# Mutating a minibinder against an Xre family transcriptional regulator

The surface this binder covered was a patch of leucine, methionine and isoleucine side chains, spread over helices and a neighbouring strand and bordered by charged residues. It belongs to a DNA-binding Xre family transcriptional regulator from Actinomycetes.

Target sequence: MTGDGTALPLPKTSAAGEAHEMTCMDYRWRLREVMAGRGMFSTTDLRPLLAERGIDLSPSQVYRLVAEKPERLSLRTLMALLDILDCTMEDLIEPLPARSSGADGDARRN

Starting minibinder, 74 residues in four helices: SEAERRRRIIIRVFVTLNRLFGGGEDEEENERLQRLAANYFSSEEQQERFIEFASAMLANEAYRAIFRQLLAAQ

Folding the sequences together gives this model.
């Protein structure tokens, strides 16, 4: 699928079919890793820093934020995290190819 | 002042991004976001950090898709 016959090597080599179900909706949430790189190994270290910036999360909410991919993430919370950890969006969120349809997961429908 | 105008523009961008990616923002939520953003963006450093984030996110299709989900998801 790649190479000369494809006409273009742009990211399309990873699949560009019209139903590109892999719209990069999956991602790796790297908050714990970034925290560790700053010597912050406990979620109890994060909670007061969020509170200083007006983000009042319960201990269990902070634990989930660190341990799991968030279901919702406000821009306020994101900006607070970037500020606290002195990092970028790319450090916290790593897009991954989704394995839904067309890419590999199962046999091609055809 | 110029600084005040710049801050208001950044707040408008912040609220607009929430609307575009947050799945329909009602008027009450918009006013709340404006008040919170007004306080947050009093810092020039935080203004610059937001602009860097917004520029990077809007320039990348994968991140746009991810944030569309995160801001609108329930």
């Amino acid at each position: 699928m790649t190479g000369d016959g494809t006409a273009l090597p742009l990211p399309k080599t990873s699949a560009a079919g019209e139903a590109h179900e892999m719209t990069c909706m999956d991602y790796r949430w790297r908050l714990r890793e970034v925290m560790a790189g700053r010597g912050m190994f406990s979620t109890t270290d994060l909670r007061p820093l969020l509170a200083e910036r007006g983000i009042d999360l319960s201990p269990s909410q902070v634990y989930r934020l660190v341990a799991e991919k968030p279901e919702r993430l406000s821009l306020r919370t994101l900006m607070a995290l970037l500020d606290i950890l002195d990092c970028t969006m790319e450090d916290l969120i790593e897009p991954l190819p989704a394995r839904s349809s067309g890419a590999d997961g199962d046999a091609r429908r055809n | 002042s110029e600084a005040e105008r710049r801050r208001r523009i950044i707040i408008r961008v912040f609220v607009t991004l929430n609307r575009l990616f947050g799945g329909g923002e009602d008027e009450e939520e918009n006013e709340r976001l404006q008040r919170l953003a007004a306080n947050y963006f009093s810092s020039e450093e935080q203004q610059e950090r937001f602009i860097e984030f917004a520029s990077a996110m809007l320039a990348n299709e994968a991140y746009r898709a991810i944030f569309r989900q995160l801001l609108a998801a329930q």

Every structure and every verdict on binding here came from computation, not measurement. Each design was built on the running best, and its mutations were carried forward only where stated. Target residues are labelled as such; all others are the binder's.

## Ala56Lys + Gln69Leu + Ala73Val

Predicted binding with Ala56Lys + Gln69Leu + Ala73Val worsened sharply. The original residues had only grazed the target, with Gln69 on helix 4 lying near target Met25 and Glu71. The mutant could not be placed reliably, so contacts did not explain the loss.

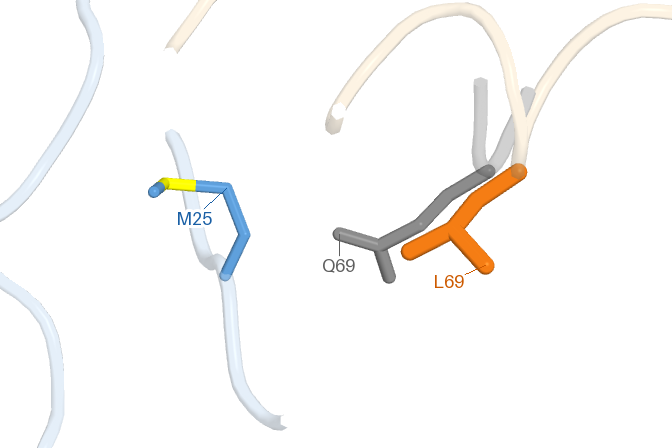
Gln69Leu beside target Met25, with the old side chain gray, the new one orange and target residues blue, as in all close-ups. These views use one predicted model apiece and draw its polar contacts as dashes; the text counts only contacts that most of the models share.

## Leu36Glu + Met57Ala

Modelled binding under Leu36Glu + Met57Ala was impaired. Glu36 on helix 2 still lay against target Arg76 and added a salt bridge, while Ala57 on helix 3 still touched target Met89. Alanine's smaller surface may have cost packing in this background.

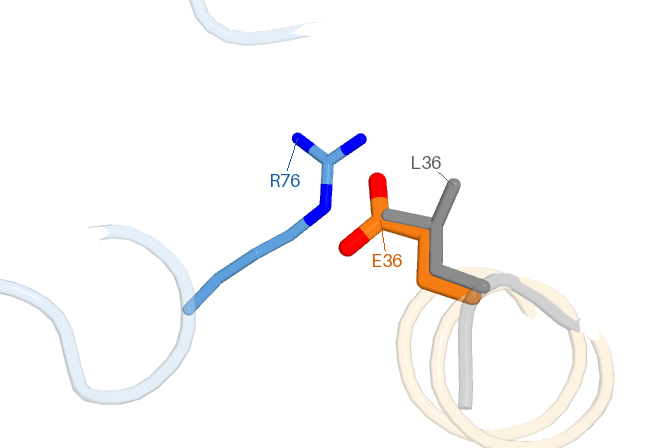
Leu36Glu beside target Arg76, with the old binder laid onto the new pose.

## Glu45Arg + Phe50Met

Glu45Arg + Phe50Met greatly reduced predicted target engagement. Arg45 replaced a like-charge pairing near target Asp83 with salt bridges to target Asp83 and Asp86, but Arg49 lost its own bridge to the former. Met50 kept the contact with target Met79. Competition between the arginines, or loss of the rigid ring, could have been responsible.

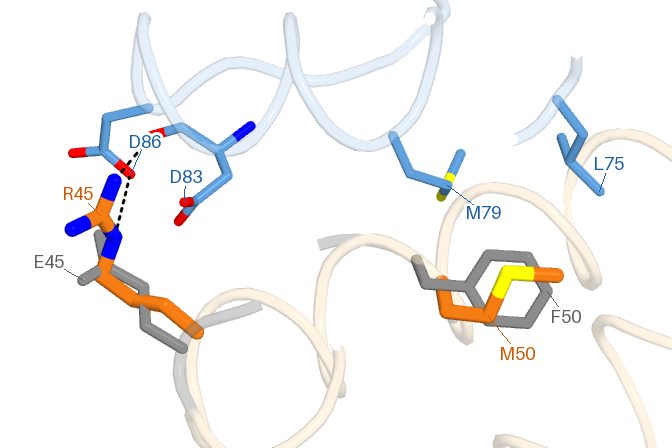
Glu45Arg and Phe50Met with target Met79, Asp83 and Asp86, the old binder overlaid on the new pose.

## Phe14Tyr + Phe67Leu

Computed binding for Phe14Tyr + Phe67Leu was essentially unaltered, and the pair was not kept. Tyr14 on helix 1 rested against target Leu75 as phenylalanine had. Leu67 on helix 4 retained target Met89 but no longer reached target Leu78 or Ile93, a loss apparently tolerated here.

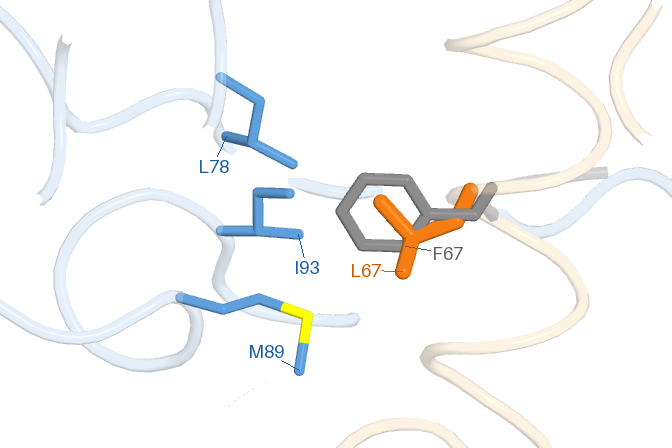
Phe67Leu with target Leu78, Met89 and Ile93.

## Arg12Glu + Met57Ala

The model said Arg12Glu + Met57Ala weakened the interface. Position 12 had no stable target contact with either charge, and Ala57 stayed against target Met89. Thinner packing or altered charge on helix 1 might have mattered, but the contacts did not settle it.

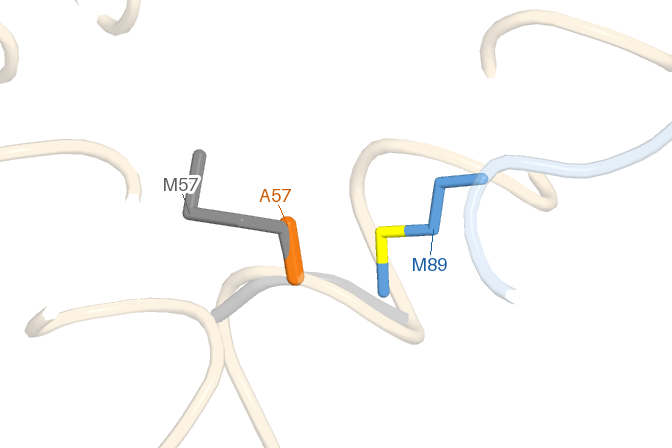
Met57Ala beside target Met89.

## Leu36Glu + Phe50Met

Predicted binding with Leu36Glu + Phe50Met worsened greatly. Glu36 bridged to target Arg76 and Met50 touched target Met79, but Arg49 lost its bridge to target Asp83 and Met57 left target Met89. Both losses had also accompanied the earlier Phe50Met design, suggesting that the ring helped position helix 3.

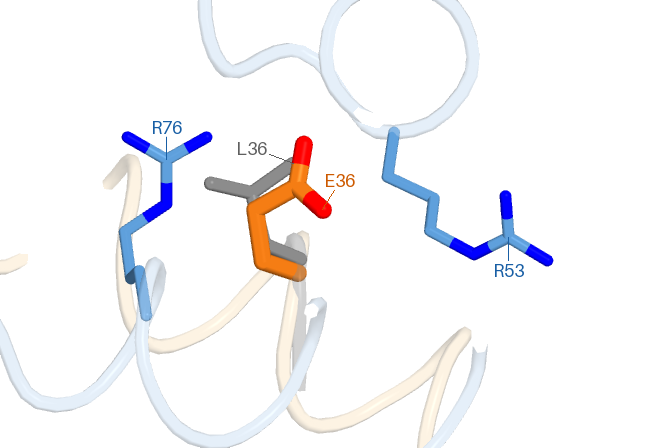
Leu36Glu with target Arg53 and Arg76, the old binder overlaid on the new pose.

## Phe53Leu + Gln69Lys + Ala73Ile

Modelled binding under Phe53Leu + Gln69Lys + Ala73Ile was severely impaired. Phe53 on helix 3 had nestled among target Leu75, Leu78, Met79 and Met89. Leucine exchanged target Leu75 for target Leu82, while positions 69 and 73 remained marginal. The smaller side chain plausibly filled this hydrophobic site less well.

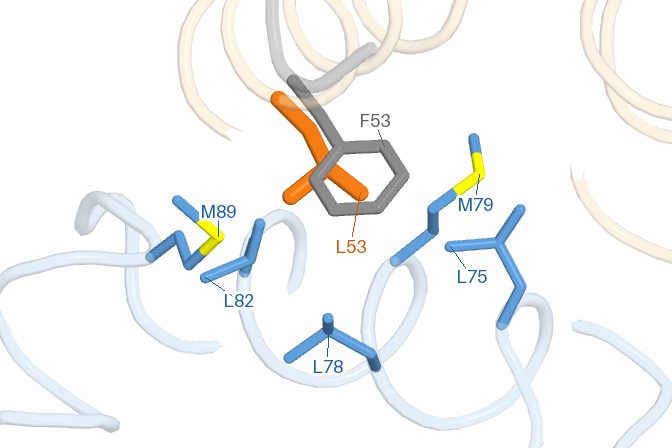
Phe53Leu among target Leu75, Leu78, Met79, Leu82 and Met89.

## Phe53Asn + Ala62Leu

Phe53Asn + Ala62Leu left predicted engagement far below the running best, with no dependable bound arrangement. Asparagine would put a polar amide among the hydrocarbon-rich side chains that had surrounded Phe53. Leucine might also have crowded target Pro95, which Ala62 had touched.

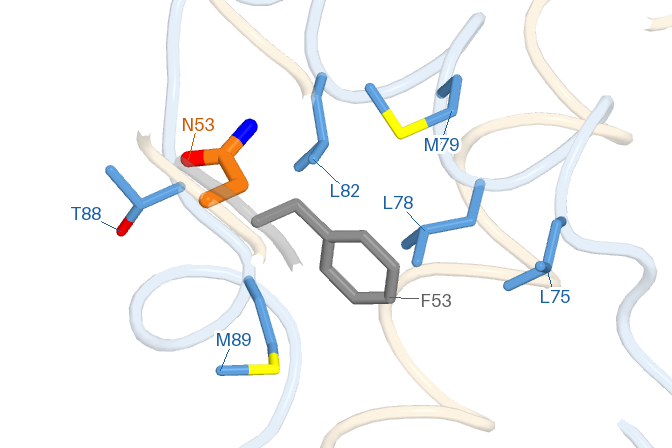
Phe53Asn laid onto the earlier pose, near target Leu75, Leu78, Met79 and Met89.

## Phe14Trp + Phe53Ile + Ala73Glu

Computed binding for Phe14Trp + Phe53Ile + Ala73Glu was much weaker, and no convincing complex emerged. Both phenylalanines had contacted target Leu75, so enlarging one and replacing the other with a branched side chain may have spoiled that fit. Glu73 added charge where alanine had skimmed target Glu71 and Arg72.

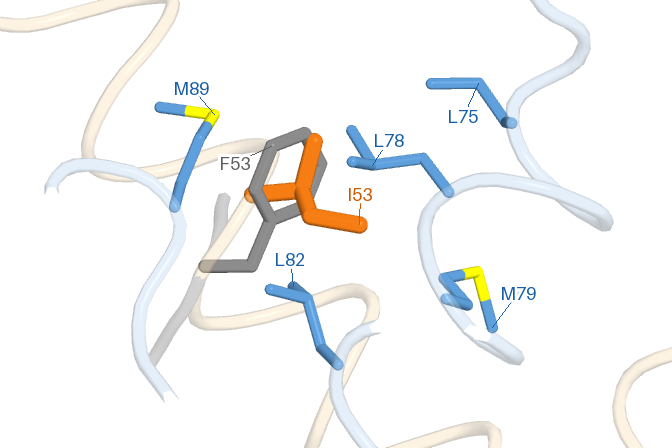
Phe53Ile with target Leu75, Leu78, Met79, Leu82 and Met89.

## Ile9Leu + Phe14Tyr + Leu36Glu

Predicted binding with Ile9Leu + Phe14Tyr + Leu36Glu improved, making this the running best. Leu9 made no lasting target contact, Tyr14 stayed on target Leu75, and Glu36 added a salt bridge while still lying along target Arg76. Arg49 also gained a hydrogen bond to the backbone of target Cys87. The charge pairing was a plausible contributor, although it had not rescued earlier combinations.

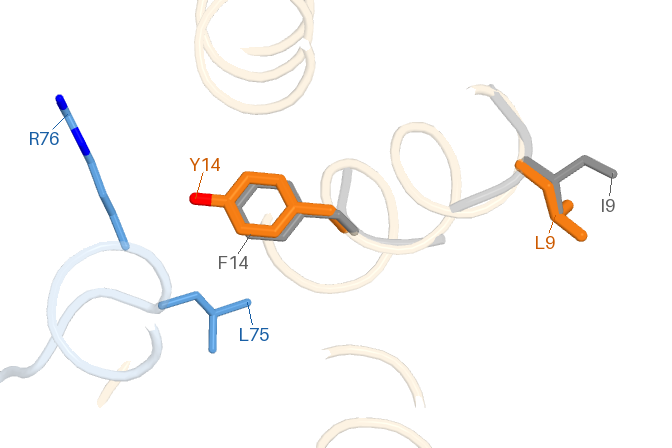
Phe14Tyr and Ile9Leu with target Leu75 and Arg76, the old binder overlaid on the new pose.

## Tyr14Asp + Phe53Arg + Tyr63Phe

Modelled binding under Tyr14Asp + Phe53Arg + Tyr63Phe was badly impaired, and the binder's placement became uncertain. Charges replaced the rings beside target Leu75, where burying them would be costly. Phe63 also lacked the hydroxyl that had probably supplied Tyr63's hydrogen bond to the backbone of target Ile93.

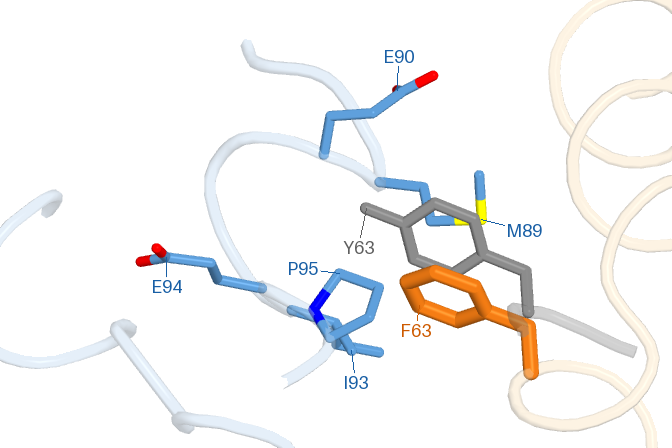
Tyr63Phe laid onto the earlier pose, near target Met89, Glu90, Ile93 and Pro95.

## Gln46Arg + Met57Ala

Gln46Arg + Met57Ala improved predicted engagement, and both joined the running best. Gln46 had brushed target Asp83, whereas Arg46 sat near the like-charged target Arg53, and Ala57 now scarcely reached target Met89. Neither change explained the gain directly. However, Tyr40 moved from target Met79 to target Arg53 while Phe41 took up target Met79, so a rearrangement around helix 2 may have helped.

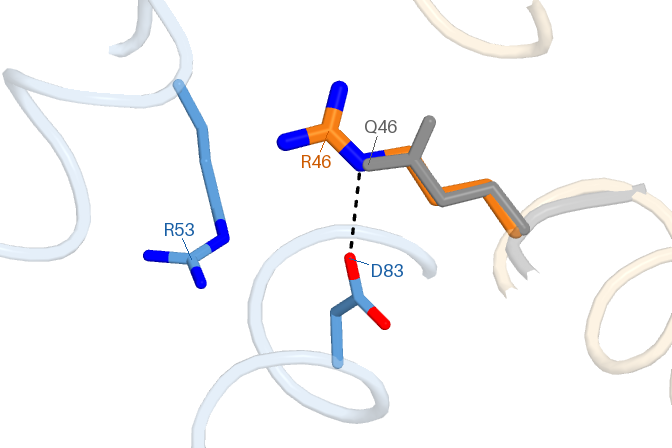
Gln46Arg with target Arg53 and Asp83.

## Phe53Asp + Tyr63Trp

Computed binding for Phe53Asp + Tyr63Trp was far weaker, with no trustworthy placement. Aspartate would bury a charge in the hydrophobic centre. Tryptophan probably could not reproduce tyrosine's fit against target Met89, Glu90 and Pro95 or its bond to target Ile93.

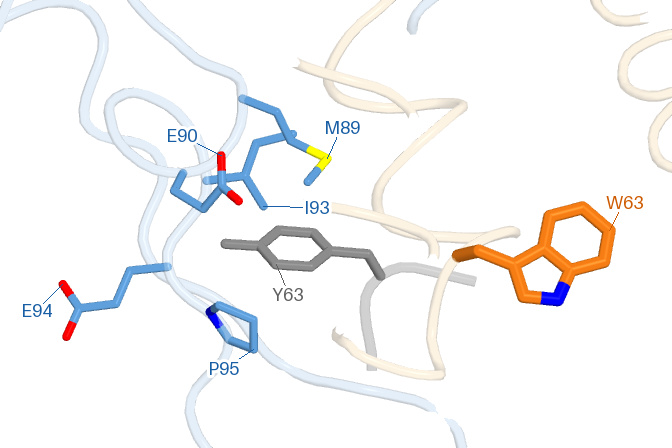
Tyr63Trp laid onto the earlier pose, near target Met89, Glu90, Ile93 and Pro95.

## Ile10Ser + Glu52Arg + Ala56Lys

The model said Ile10Ser + Glu52Arg + Ala56Lys greatly weakened the interface. Lys56 gained a salt bridge to target Glu90, but Tyr40 lost target Arg53 and Asp83, and Phe41 lost target Met79. Positions 10 and 52 had no persistent target contacts, so any harm there may have come through the binder's own fold.

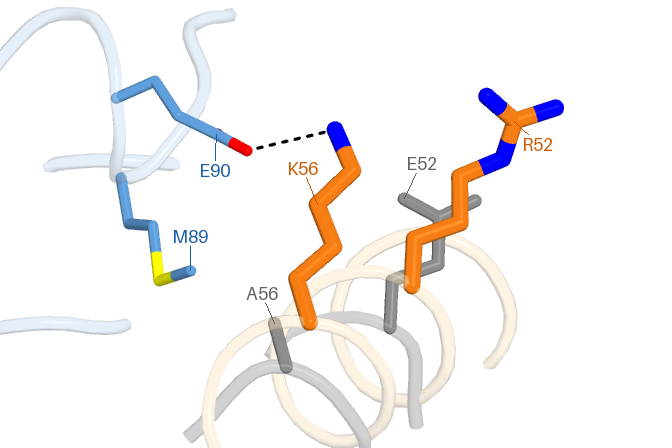
Ala56Lys and Glu52Arg with target Met89 and Glu90.

## Glu36Leu + Phe67Leu

Predicted binding with Glu36Leu + Phe67Leu worsened steeply. Leu36 gave up the salt bridge to target Arg76, and Leu67 again lost target Leu78 and Ile93. Since Phe67Leu had been tolerated earlier, the missing bridge seemed the likelier cause, though the backgrounds differed.

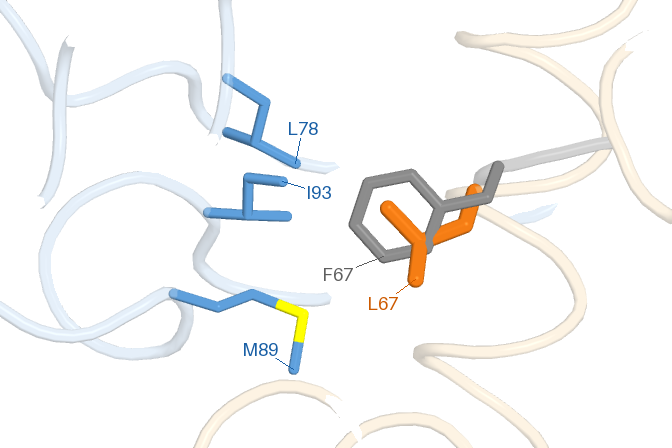
Phe67Leu beside target Leu78, Met89 and Ile93.

## Arg46Glu + Tyr63Val + Gln74Trp

Modelled binding under Arg46Glu + Tyr63Val + Gln74Trp was heavily impaired, leaving no credible complex. Glu46 might have been expected to suit target Arg53, and Gln74 had only skimmed target Arg72. Suspicion therefore fell on valine, which lacks both tyrosine's reach and a hydroxyl to offer target Ile93.

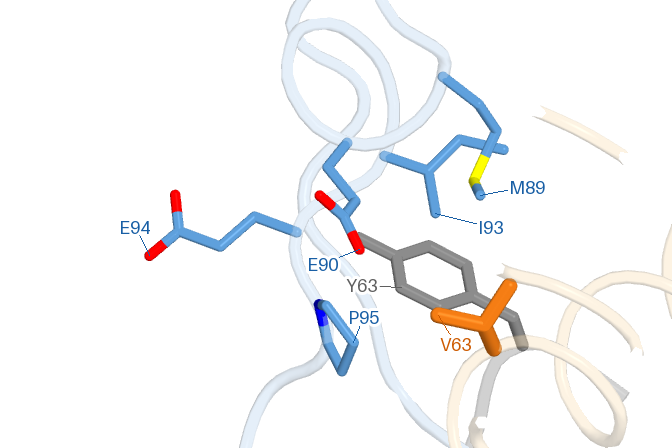
Tyr63Val with target Met89, Glu90, Ile93 and Pro95.

## Tyr40Asp + Ala56Tyr

Tyr40Asp + Ala56Tyr sharply reduced predicted engagement. Tyr40 had leaned on target Arg53 and hydrogen-bonded to target Asp83, whereas Asp40 paired with target Arg76, already the partner of Glu36. Tyr56 settled against target Met89. The new bridge may have been a poor trade for the ring, or position 56 may have needed to stay small.

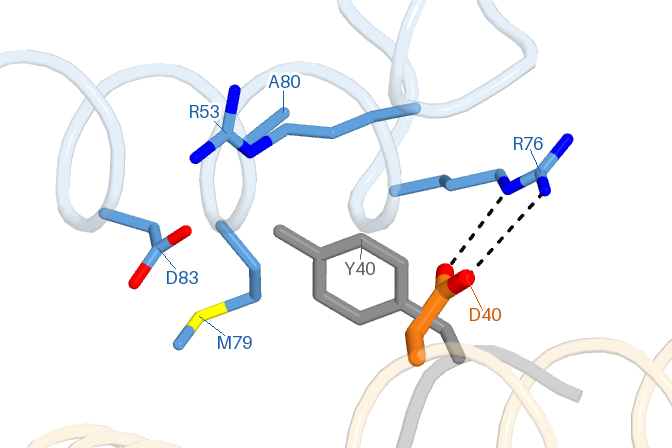
Tyr40Asp with target Arg53, Arg76, Met79 and Asp83.

## Arg49Leu + Phe53Val + Gln69Glu

Computed binding for Arg49Leu + Phe53Val + Gln69Glu was much weaker. Leu49 kept some packing but lost the salt bridges to target Asp83 and Asp86, and Val53 reached only target Met89. Glu69 touched target Cys24 in place of glutamine's hydrogen bond to the backbone of target Met25. Any of these losses could have contributed.

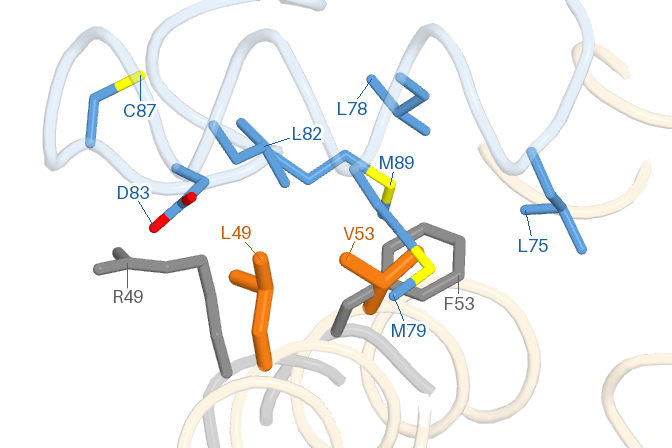
Arg49Leu and Phe53Val with target Leu78, Met79, Leu82, Asp83 and Met89.

## Arg46Trp + Gln74Asn

The model said Arg46Trp + Gln74Asn weakened the interface severely. Trp46 spread across target Arg53, Met79, Ala80 and Asp83, and Asn74 gained a backbone hydrogen bond with target Arg72. Yet Tyr40 lost target Arg53 and Asp83, and Arg49 left target Met79, suggesting that the bulky indole displaced more useful interactions.

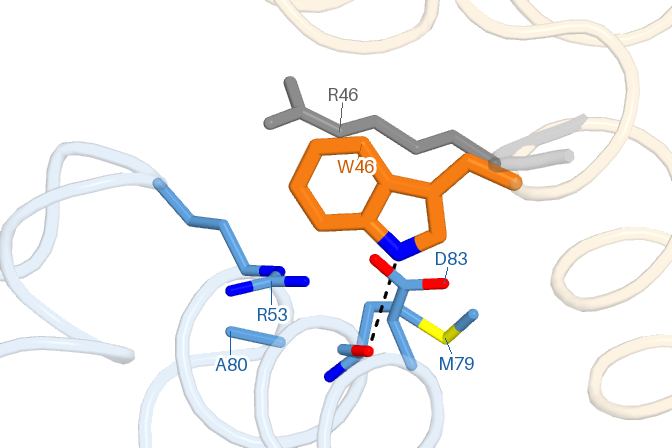
Arg46Trp with target Arg53, Met79, Ala80 and Asp83, the old binder overlaid on the new pose.

## Ile9Leu + Phe14Tyr + Leu36Glu + Gln46Arg + Met57Ala

The best design overall carried these five mutations. Its interface was modelled with confidence, and its predicted binding was far better than that of the starting design.

Final sequence: SEAERRRRLIIRVYVTLNRLFGGGEDEEENERLQREAANYFSSEERQERFIEFASAALANEAYRAIFRQLLAAQ

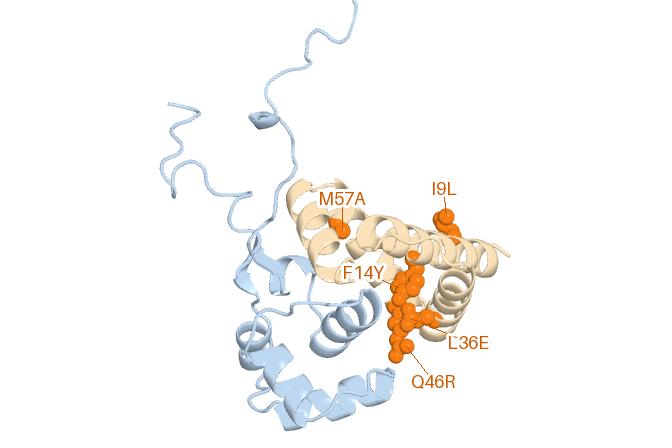
The final complex, with the target pale blue, the binder pale orange and side chains that differ from the start as orange spheres.

## What this target wants from a binder

The predictions favored aromatic side chains over the hydrophobic patch: Phe53 among target Leu75, Leu78, Met79 and Met89, Phe50 on target Met79, and Tyr63 bonded to the backbone of target Ile93. Every design replacing one of these fared far worse, though always alongside other mutations. Ile66, Phe67, Leu70 and Leu71 extended the nonpolar face along helix 4.

Around the rim, the predictions favored an acid at position 36 for target Arg76, arginine at 49 for target Asp83 and Asp86, and tyrosine at 40 for target Arg53 and Asp83. Arg46 and Ala57 were favored as a pair, although Met57Ala had fared worse with other partners.

The changes to avoid, on these predictions, were smaller or polar residues at 53, bulk at 56, and tryptophan at 46. New salt bridges or extra packing did not reliably improve modelled binding, particularly when Tyr40 or Arg49 lost its hold on target Asp83 in exchange.